Nanobody mutations against a bacterial DUF1841 family protein

The target is a bacterial DUF1841 family protein: MDQYNPERAPEPESWLELDEQERTHLIETWHRVARIKLPNVKVHAVLHAIVENQLALDLDPVVRAMDRLMKEGLTRHDAIHAIGSVVAGHLFDILQANQNDDAGASQAHYYAAVERLTAASWRSGEP

The starting nanobody, numbered sequentially along its chain: EVQLQASGGGFVQPGGSLRLSCAASGATLSSYSMGWFRQAPGKEREFVSAIYSGILVTHYYADSVKGRFTISRDNSKNTVYLQMNSLRAEDTATYYCAWGKYVTRGGRADYWGQGTQVTVSS

The two are predicted to dock like this:
Amino acid sequence: MDQYNPERAPEPESWLELDEQERTHLIETWHRVARIKLPNVKVHAVLHAIVENQLALDLDPVVRAMDRLMKEGLTRHDAIHAIGSVVAGHLFDILQANQNDDAGASQAHYYAAVERLTAASWRSGEP
Amino acid sequence: EVQLQASGGGFVQPGGSLRLSCAASGATLSSYSMGWFRQAPGKEREFVSAIYSGILVTHYYADSVKGRFTISRDNSKNTVYLQMNSLRAEDTATYYCAWGKYVTRGGRADYWGQGTQVTVSS
């Protein structure tokens, strides 16, 4: 895979075959070519890649959220950003968590937050 | 050279439990994923469960096993486990562990273990 467009889902196996650096580079390149200014393009590309990885792995809560958000009027790229905001919050919570936190319970909390996400909540700036 | 050793299969009555293990040996693996597949006689190999160990570690399951099977990993022992509860006749299959850069629902993996037989019958 030598090109990436967030409005077109990449072939899952082609995407998963890339290294993480290759994925983030493709995402950064697309944002640069599209002239989208970002305060931290590397962090943005990492979050973007996490969402695309989860979609390529066919993770049900993330797939349902993508379908729902696009049905509610978001472009695929905006839906990736919406889900990415939940990922960012989840990673932040992991960094703040006690060492004894259950990884399974943490993942369930993440999925629940993804399932609550709507286009309306994203546009309003609510978490 | 990477080798995967699967164990823990056997005969069990419906409703019973088994725990499968898959230990990796050889060179240190840099993989982000490991999982389990199964194949019943006359059927295609099918996905059971996997762990994707990227930046955000993710556990996922086939719908047919959700709530009954649990995948886990012990990094210090380079071993993946599959705890199988509430076993049913349709869970009868040869179970294969898989390891690699990624493991997909469609059966993509870099390394495959020898199968271990699980038979659920009254």

Every structure and outcome here reflects a computed view of the interface rather than a laboratory measurement.

Problem 1. Binder I55 in CDR2 rests against target I50, while binder G106 in CDR3 has no lasting contact. What do the mutations I55E and G106R do together?

Solution. The design is predicted to bind better and becomes the parent sequence, which only an improvement replaces. In a shifted pose, E55 hydrogen-bonds to target N53 and meets target L57, while R106 grazes target D58. Binder V57 and T58 also gain contacts with target Q107. The new seating may explain the gain, but neither mutation can take sole credit.

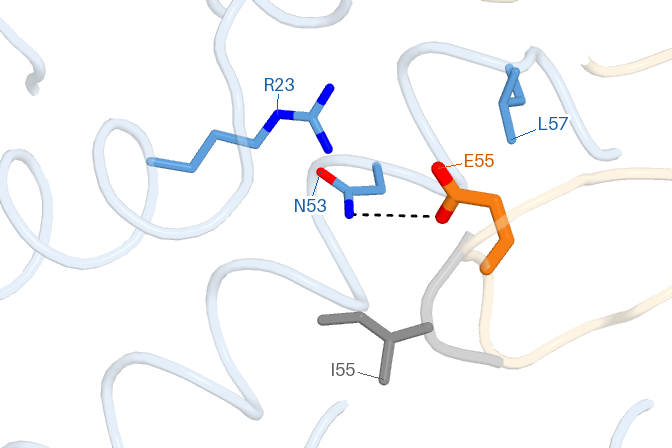
I55E near target R23, N53 and L57, with the old binder overlaid on the new pose, the old side chain gray, the new one orange and target residues blue. Only one of the repeated predictions is pictured each time, with dashes for its possible hydrogen bonds; the text follows the consensus of the predictions, so the two can differ.

Problem 2. Binder H59 makes a backbone hydrogen bond to target Q107, and binder R108 forms a salt bridge with target E13. How do H59Q and R108Y fare?

Solution. This pair is predicted to bind worse and is dropped. Q59 keeps the backbone bond, and Y108 still touches target E13. The lost salt bridge is a plausible cause, though this round does not separate the mutations.

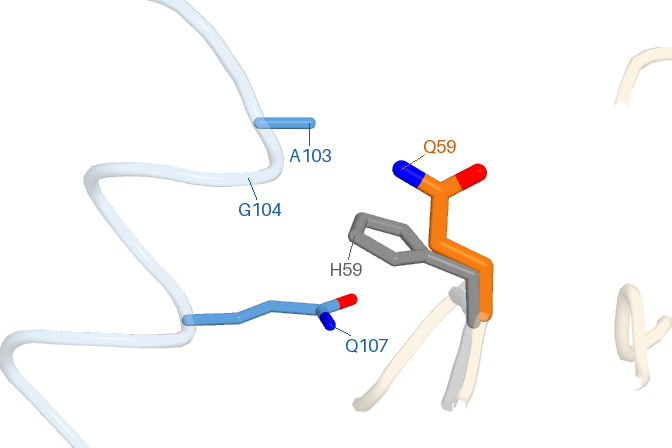
H59Q beside target A103, G104 and Q107.

Problem 3. Binder L56 nestles against target I50 and H90, both in helices. What follows from L56I?

Solution. Predicted binding is far worse, and no reliable pose emerges. Isoleucine is similarly hydrophobic but branches nearer the backbone, a shape that may fit poorly here.

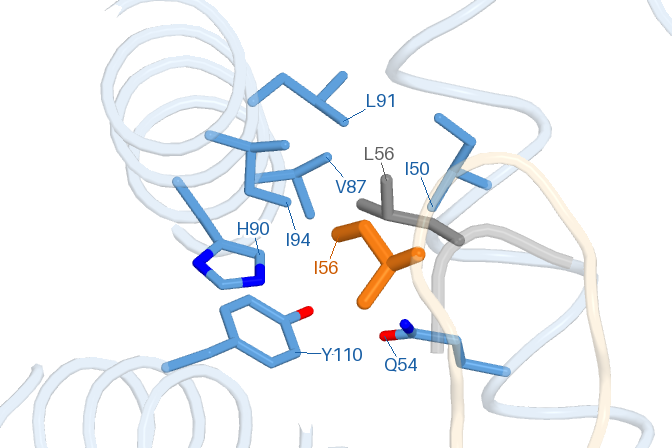
L56I among target I50, V87, H90 and L91.

Problem 4. Binder E55 contacts target N53 and L57, and binder K101 hydrogen-bonds to the backbone of target E17. What if E55R and K101D reverse both charges?

Solution. The variant is predicted to bind far worse and cannot be placed with confidence. Aspartate cannot donate lysine's hydrogen bond and may repel target E17, but either mutation could contribute.

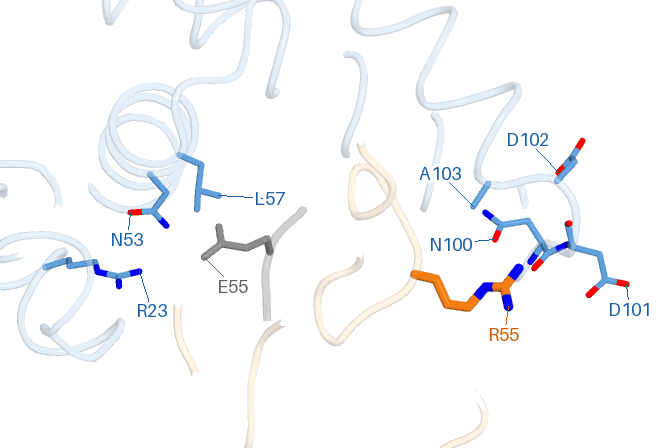
E55R overlaid on the earlier pose, near target R23, N53 and L57.

Problem 5. Binder R106 only brushes target D58. What does R106N do?

Solution. It is predicted to bind far worse. N106 finds no stable partner, binder V57 loses target Q107 and Y111, and binder E55 leaves target L57 and approaches the like-charged target E20. Arginine may steady the pose by attraction to the acidic target loop, although its slight contact hardly explains so large an effect.

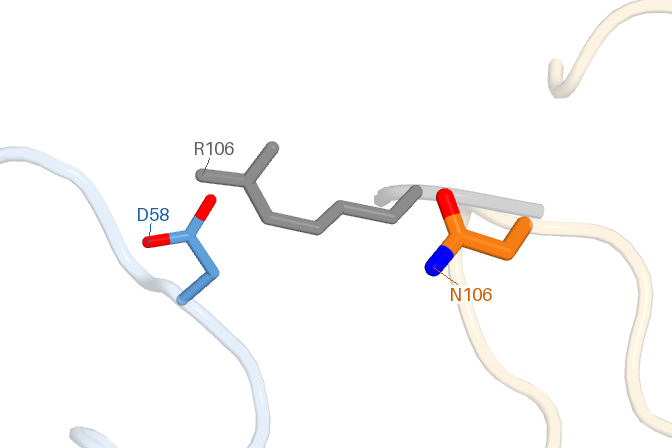
R106N beside target D58.

Problem 6. Binder E55 hydrogen-bonds to target N53 and leans on target L57. How does E55R fare alone?

Solution. The model predicts worse binding. The pose moves, with R55 forming a salt bridge to target E20 and touching target V46 and I50. Binder V57 no longer packs against target Q107 and Y111, so the new charge pair probably comes at the cost of better seating.

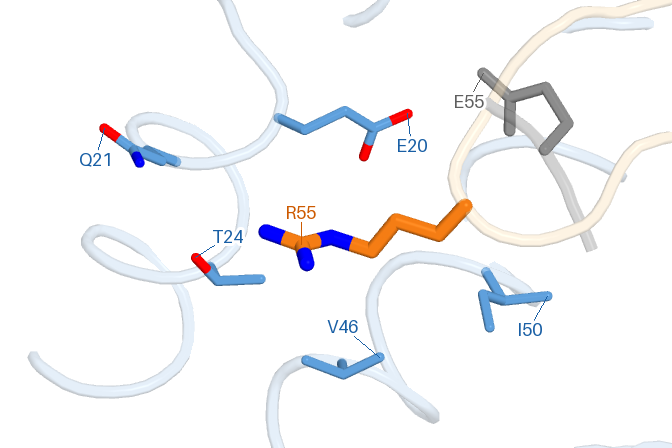
E55R near target E20, V46 and I50, with the old binder overlaid on the new pose.

Problem 7. Binder V103 in CDR3 makes glancing contact with target L57. What is the effect of V103Y?

Solution. The design is predicted to bind far worse, with no dependable pose. The larger ring might disturb CDR3, but the contacts do not explain the result.

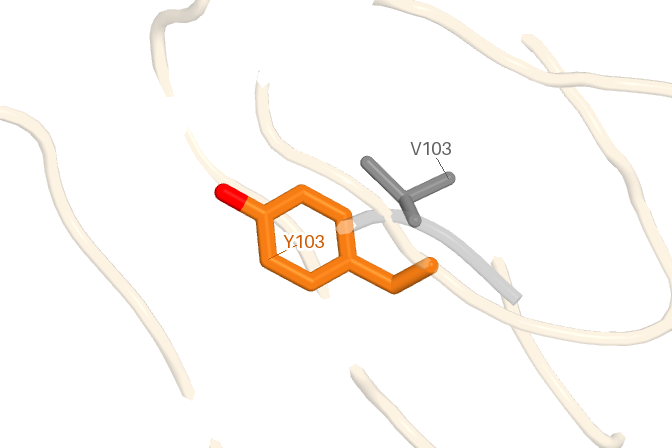
V103Y, with no target residue close enough to draw.

Problem 8. Binder V57 sits against the helix bearing target Q107, Y110 and Y111. What happens with V57F?

Solution. Far worse binding is predicted, and the binder's placement becomes uncertain. Phenylalanine is probably too bulky for the space valine fills.

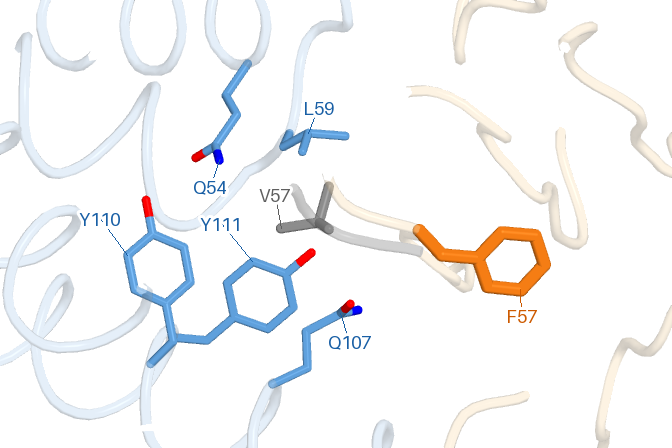
V57F overlaid on the earlier pose, near target Q107, Y110 and Y111.

Problem 9. Binder V57 lies on that same helix. Binder R105 rests on target D58, hydrogen-bonds to its backbone and forms a salt bridge with target D60. What about V57T with R105N?

Solution. Together they are predicted to bind worse. T57 merely skims target Q107, while N105 holds target D58 but lacks the salt bridge. Poorer packing, lost charge or both could be responsible.

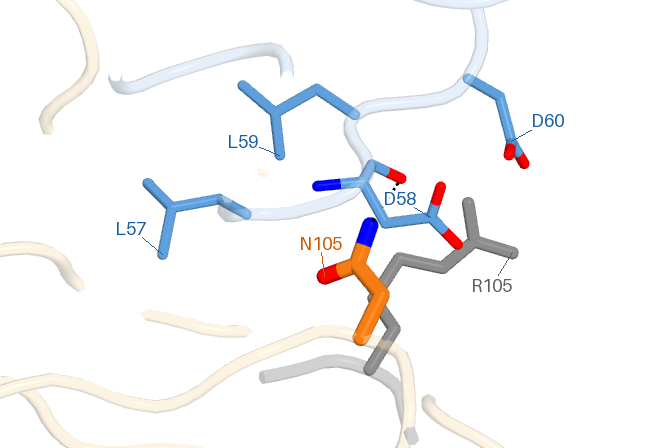
R105N beside target L57, D58, L59 and D60.

Problem 10. Binder R105 engages target D58 and D60 in the parent sequence. How does R105K compare?

Solution. The lysine version is predicted to bind better and becomes the parent sequence. K105 preserves arginine's contacts, and binder Y60 in the framework gains a hydrogen bond to target D60. The slimmer cation may let this acidic loop settle closer to the binder.

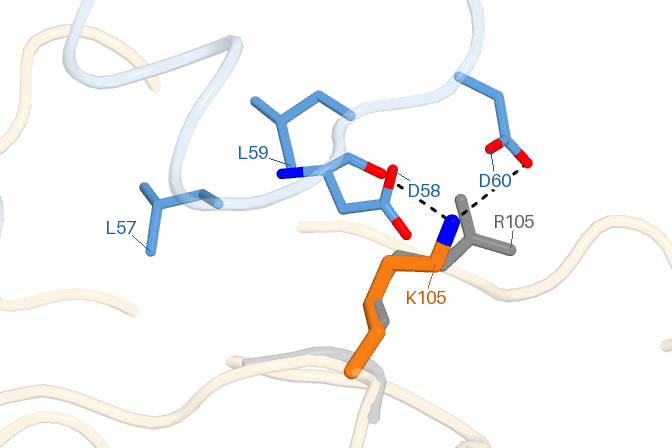
R105K beside target L57, D58, L59 and D60.

Problem 11. Binder Y102 lies across target L16 and E17 and hydrogen-bonds to the latter. What does Y102V do?

Solution. This mutant is predicted to bind far worse. V102 reaches only target L16, the pose shifts, and binder V57 loses target Q107 and Y110. Tyrosine's reach and hydrogen bond likely anchor CDR3 on this helix.

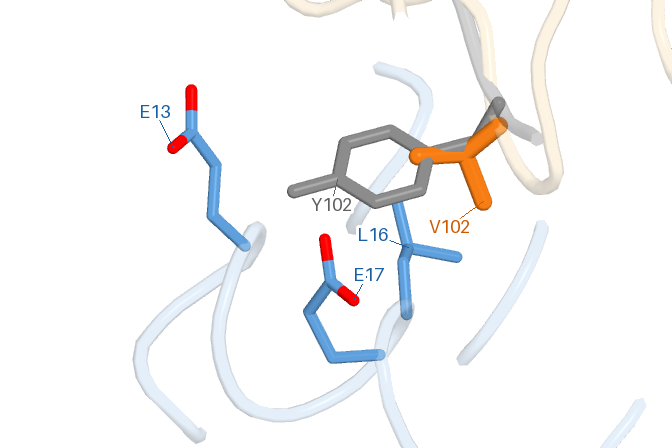
Y102V near target E13, L16 and E17.

Problem 12. Binder R108 now forms salt bridges with both target E13 and E17. What comes of R108T?

Solution. Binding is predicted to be worse. T108 touches and hydrogen-bonds to target E13, but both salt bridges disappear, along with some packing by binder V57. A short neutral side chain seems a poor substitute for a cation between two glutamates.

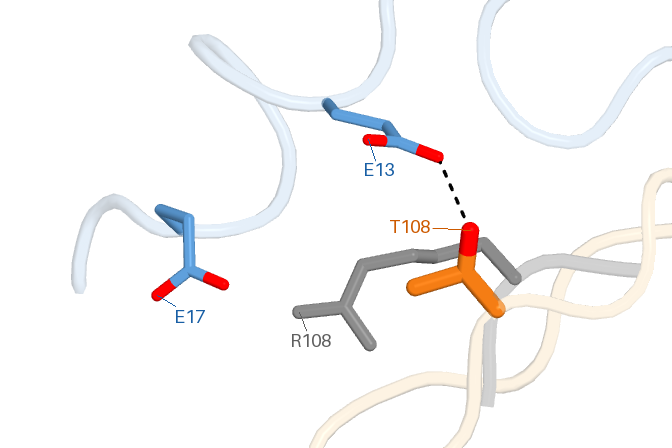
R108T near target E13 and E17.

Problem 13. Binder G54 in CDR2 has no consistent contact with the target. How does G54T fare?

Solution. It is predicted to bind worse. T54 also finds no partner, and binder Y52 gains contact with target L59, so the contacts offer no explanation. The loop may need glycine's backbone freedom.

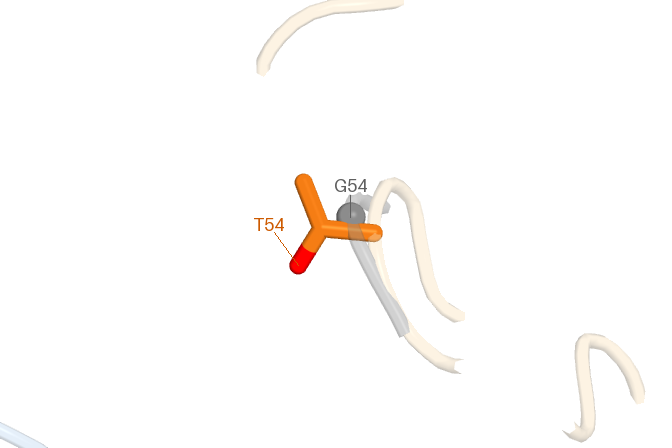
G54T, with no target residue near enough to show.

Problem 14. Binder L56 touches target I50 and H90. What results from L56M?

Solution. The variant is predicted to bind about as well, so the parent sequence stays. M56 keeps both contacts and adds target L91 and Y110, but the pose moves and binder V57 loses target Q107 and Y110. Flexible methionine apparently fits where isoleucine does not, with gains and losses perhaps cancelling.

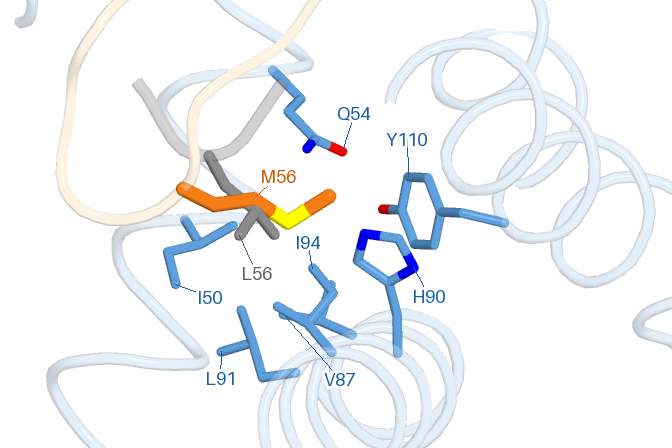
L56M among target I50, H90, L91 and Y110.

Problem 15. In the current parent sequence, binder E55 rests on target L57. What does E55P do?

Solution. Predicted binding becomes far worse. P55 scarcely reaches target L91, binder L56 loses target I50, and binder V57 and T58 lose contacts with target Q107. Proline's constrained backbone probably distorts this stretch of CDR2.

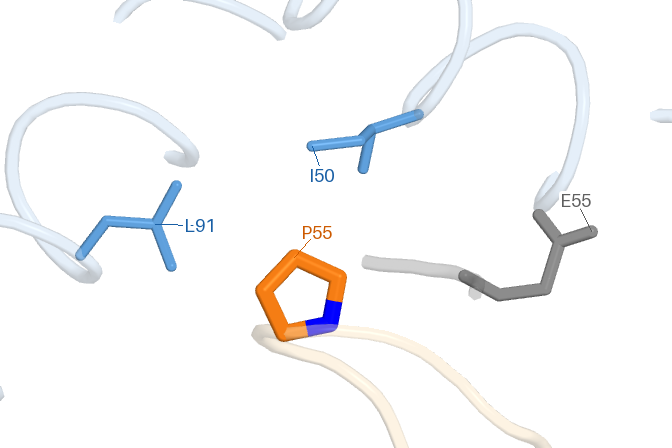
E55P near target I50 and L91, with the old binder overlaid on the new pose.

Problem 16. Binder K105 holds the backbone of target D58 and pairs with target D60. What is the effect of K105E?

Solution. The design is predicted to bind far worse and yields no trustworthy pose. Glutamate is likely repelled by the two aspartates that suit lysine or arginine.

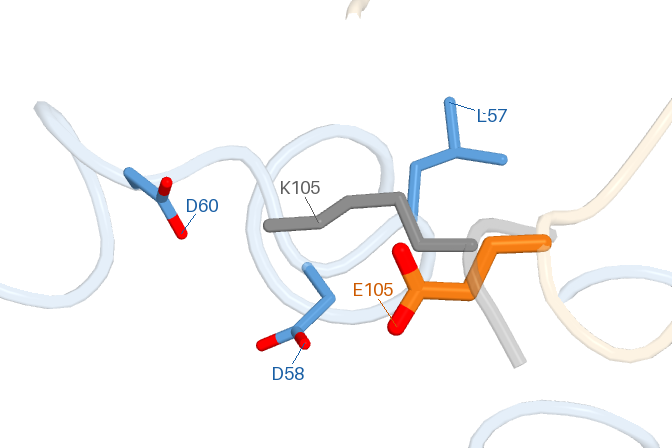
K105E beside target L57, D58 and D60.

Problem 17. Binder Y102 contacts target L16 and E17, and binder R108 bridges target E13 and E17. How do Y102T and R108S fare together?

Solution. The pair is predicted to bind far worse. In an altered pose, T102 retains only target L16 and S108 just grazes target E13. Both losses probably matter, since shortening either side chain alone hurts in earlier rounds.

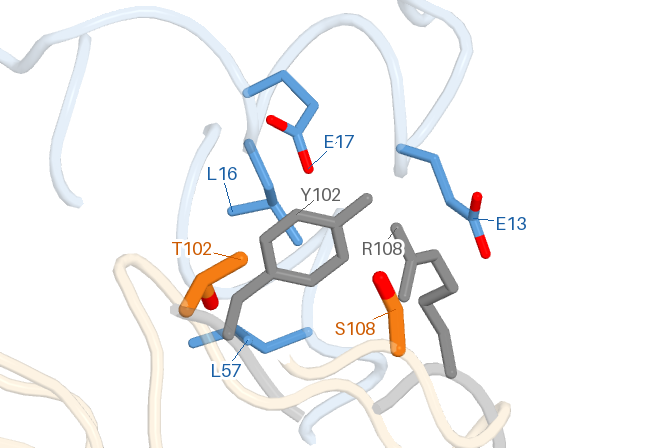
Y102T and R108S near target E13, L16, E17 and L57.

The best design comes from round 10 and carries I55E, R105K and G106R. It is predicted to bind far better than the starting nanobody, with moderate confidence in the modelled interface.

Its sequence is: EVQLQASGGGFVQPGGSLRLSCAASGATLSSYSMGWFRQAPGKEREFVSAIYSGELVTHYYADSVKGRFTISRDNSKNTVYLQMNSLRAEDTATYYCAWGKYVTKRGRADYWGQGTQVTVSS

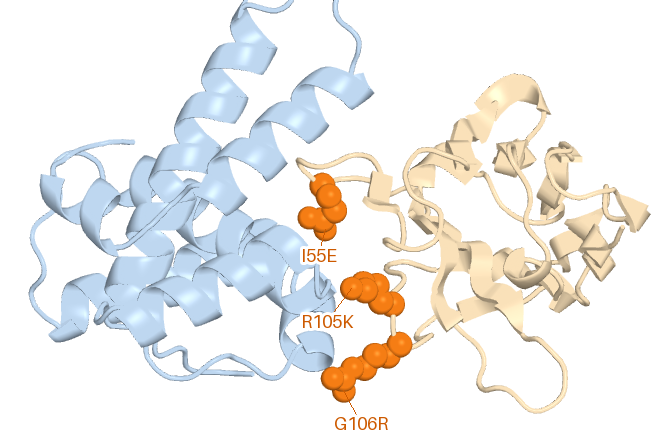
The final complex, with the target pale blue, the binder pale orange and the side chains changed by I55E, R105K and G106R as orange spheres.

Against this target, the predictions favor a positively charged CDR3. Binder position 105 faces target D58 and D60 and does best with lysine, while binder R108 pairs with target E13 and E17. Binder R106 is preferred over asparagine despite its slight contact. Binder Y102 supplies a large, hydrogen-bonding ring over target L16 and E17, and binder K101 reaches the backbone of target E17.

In CDR2, the predictions favor a precise fit: binder G54 left small, E55 against target L57, leucine or methionine at 56 against target I50 and H90, and compact V57 against target Q107, Y110 and Y111. Binder T58 and H59 add backbone bonds to target Q107, and framework Y60 holds the loop around target D60. They disfavor an acid at binder position 105, short side chains at 102 or 108, the aromatics tried at 57 and 103, isoleucine at 56, and proline or arginine at 55. New contacts that unseat binder V57 bring no predicted gain.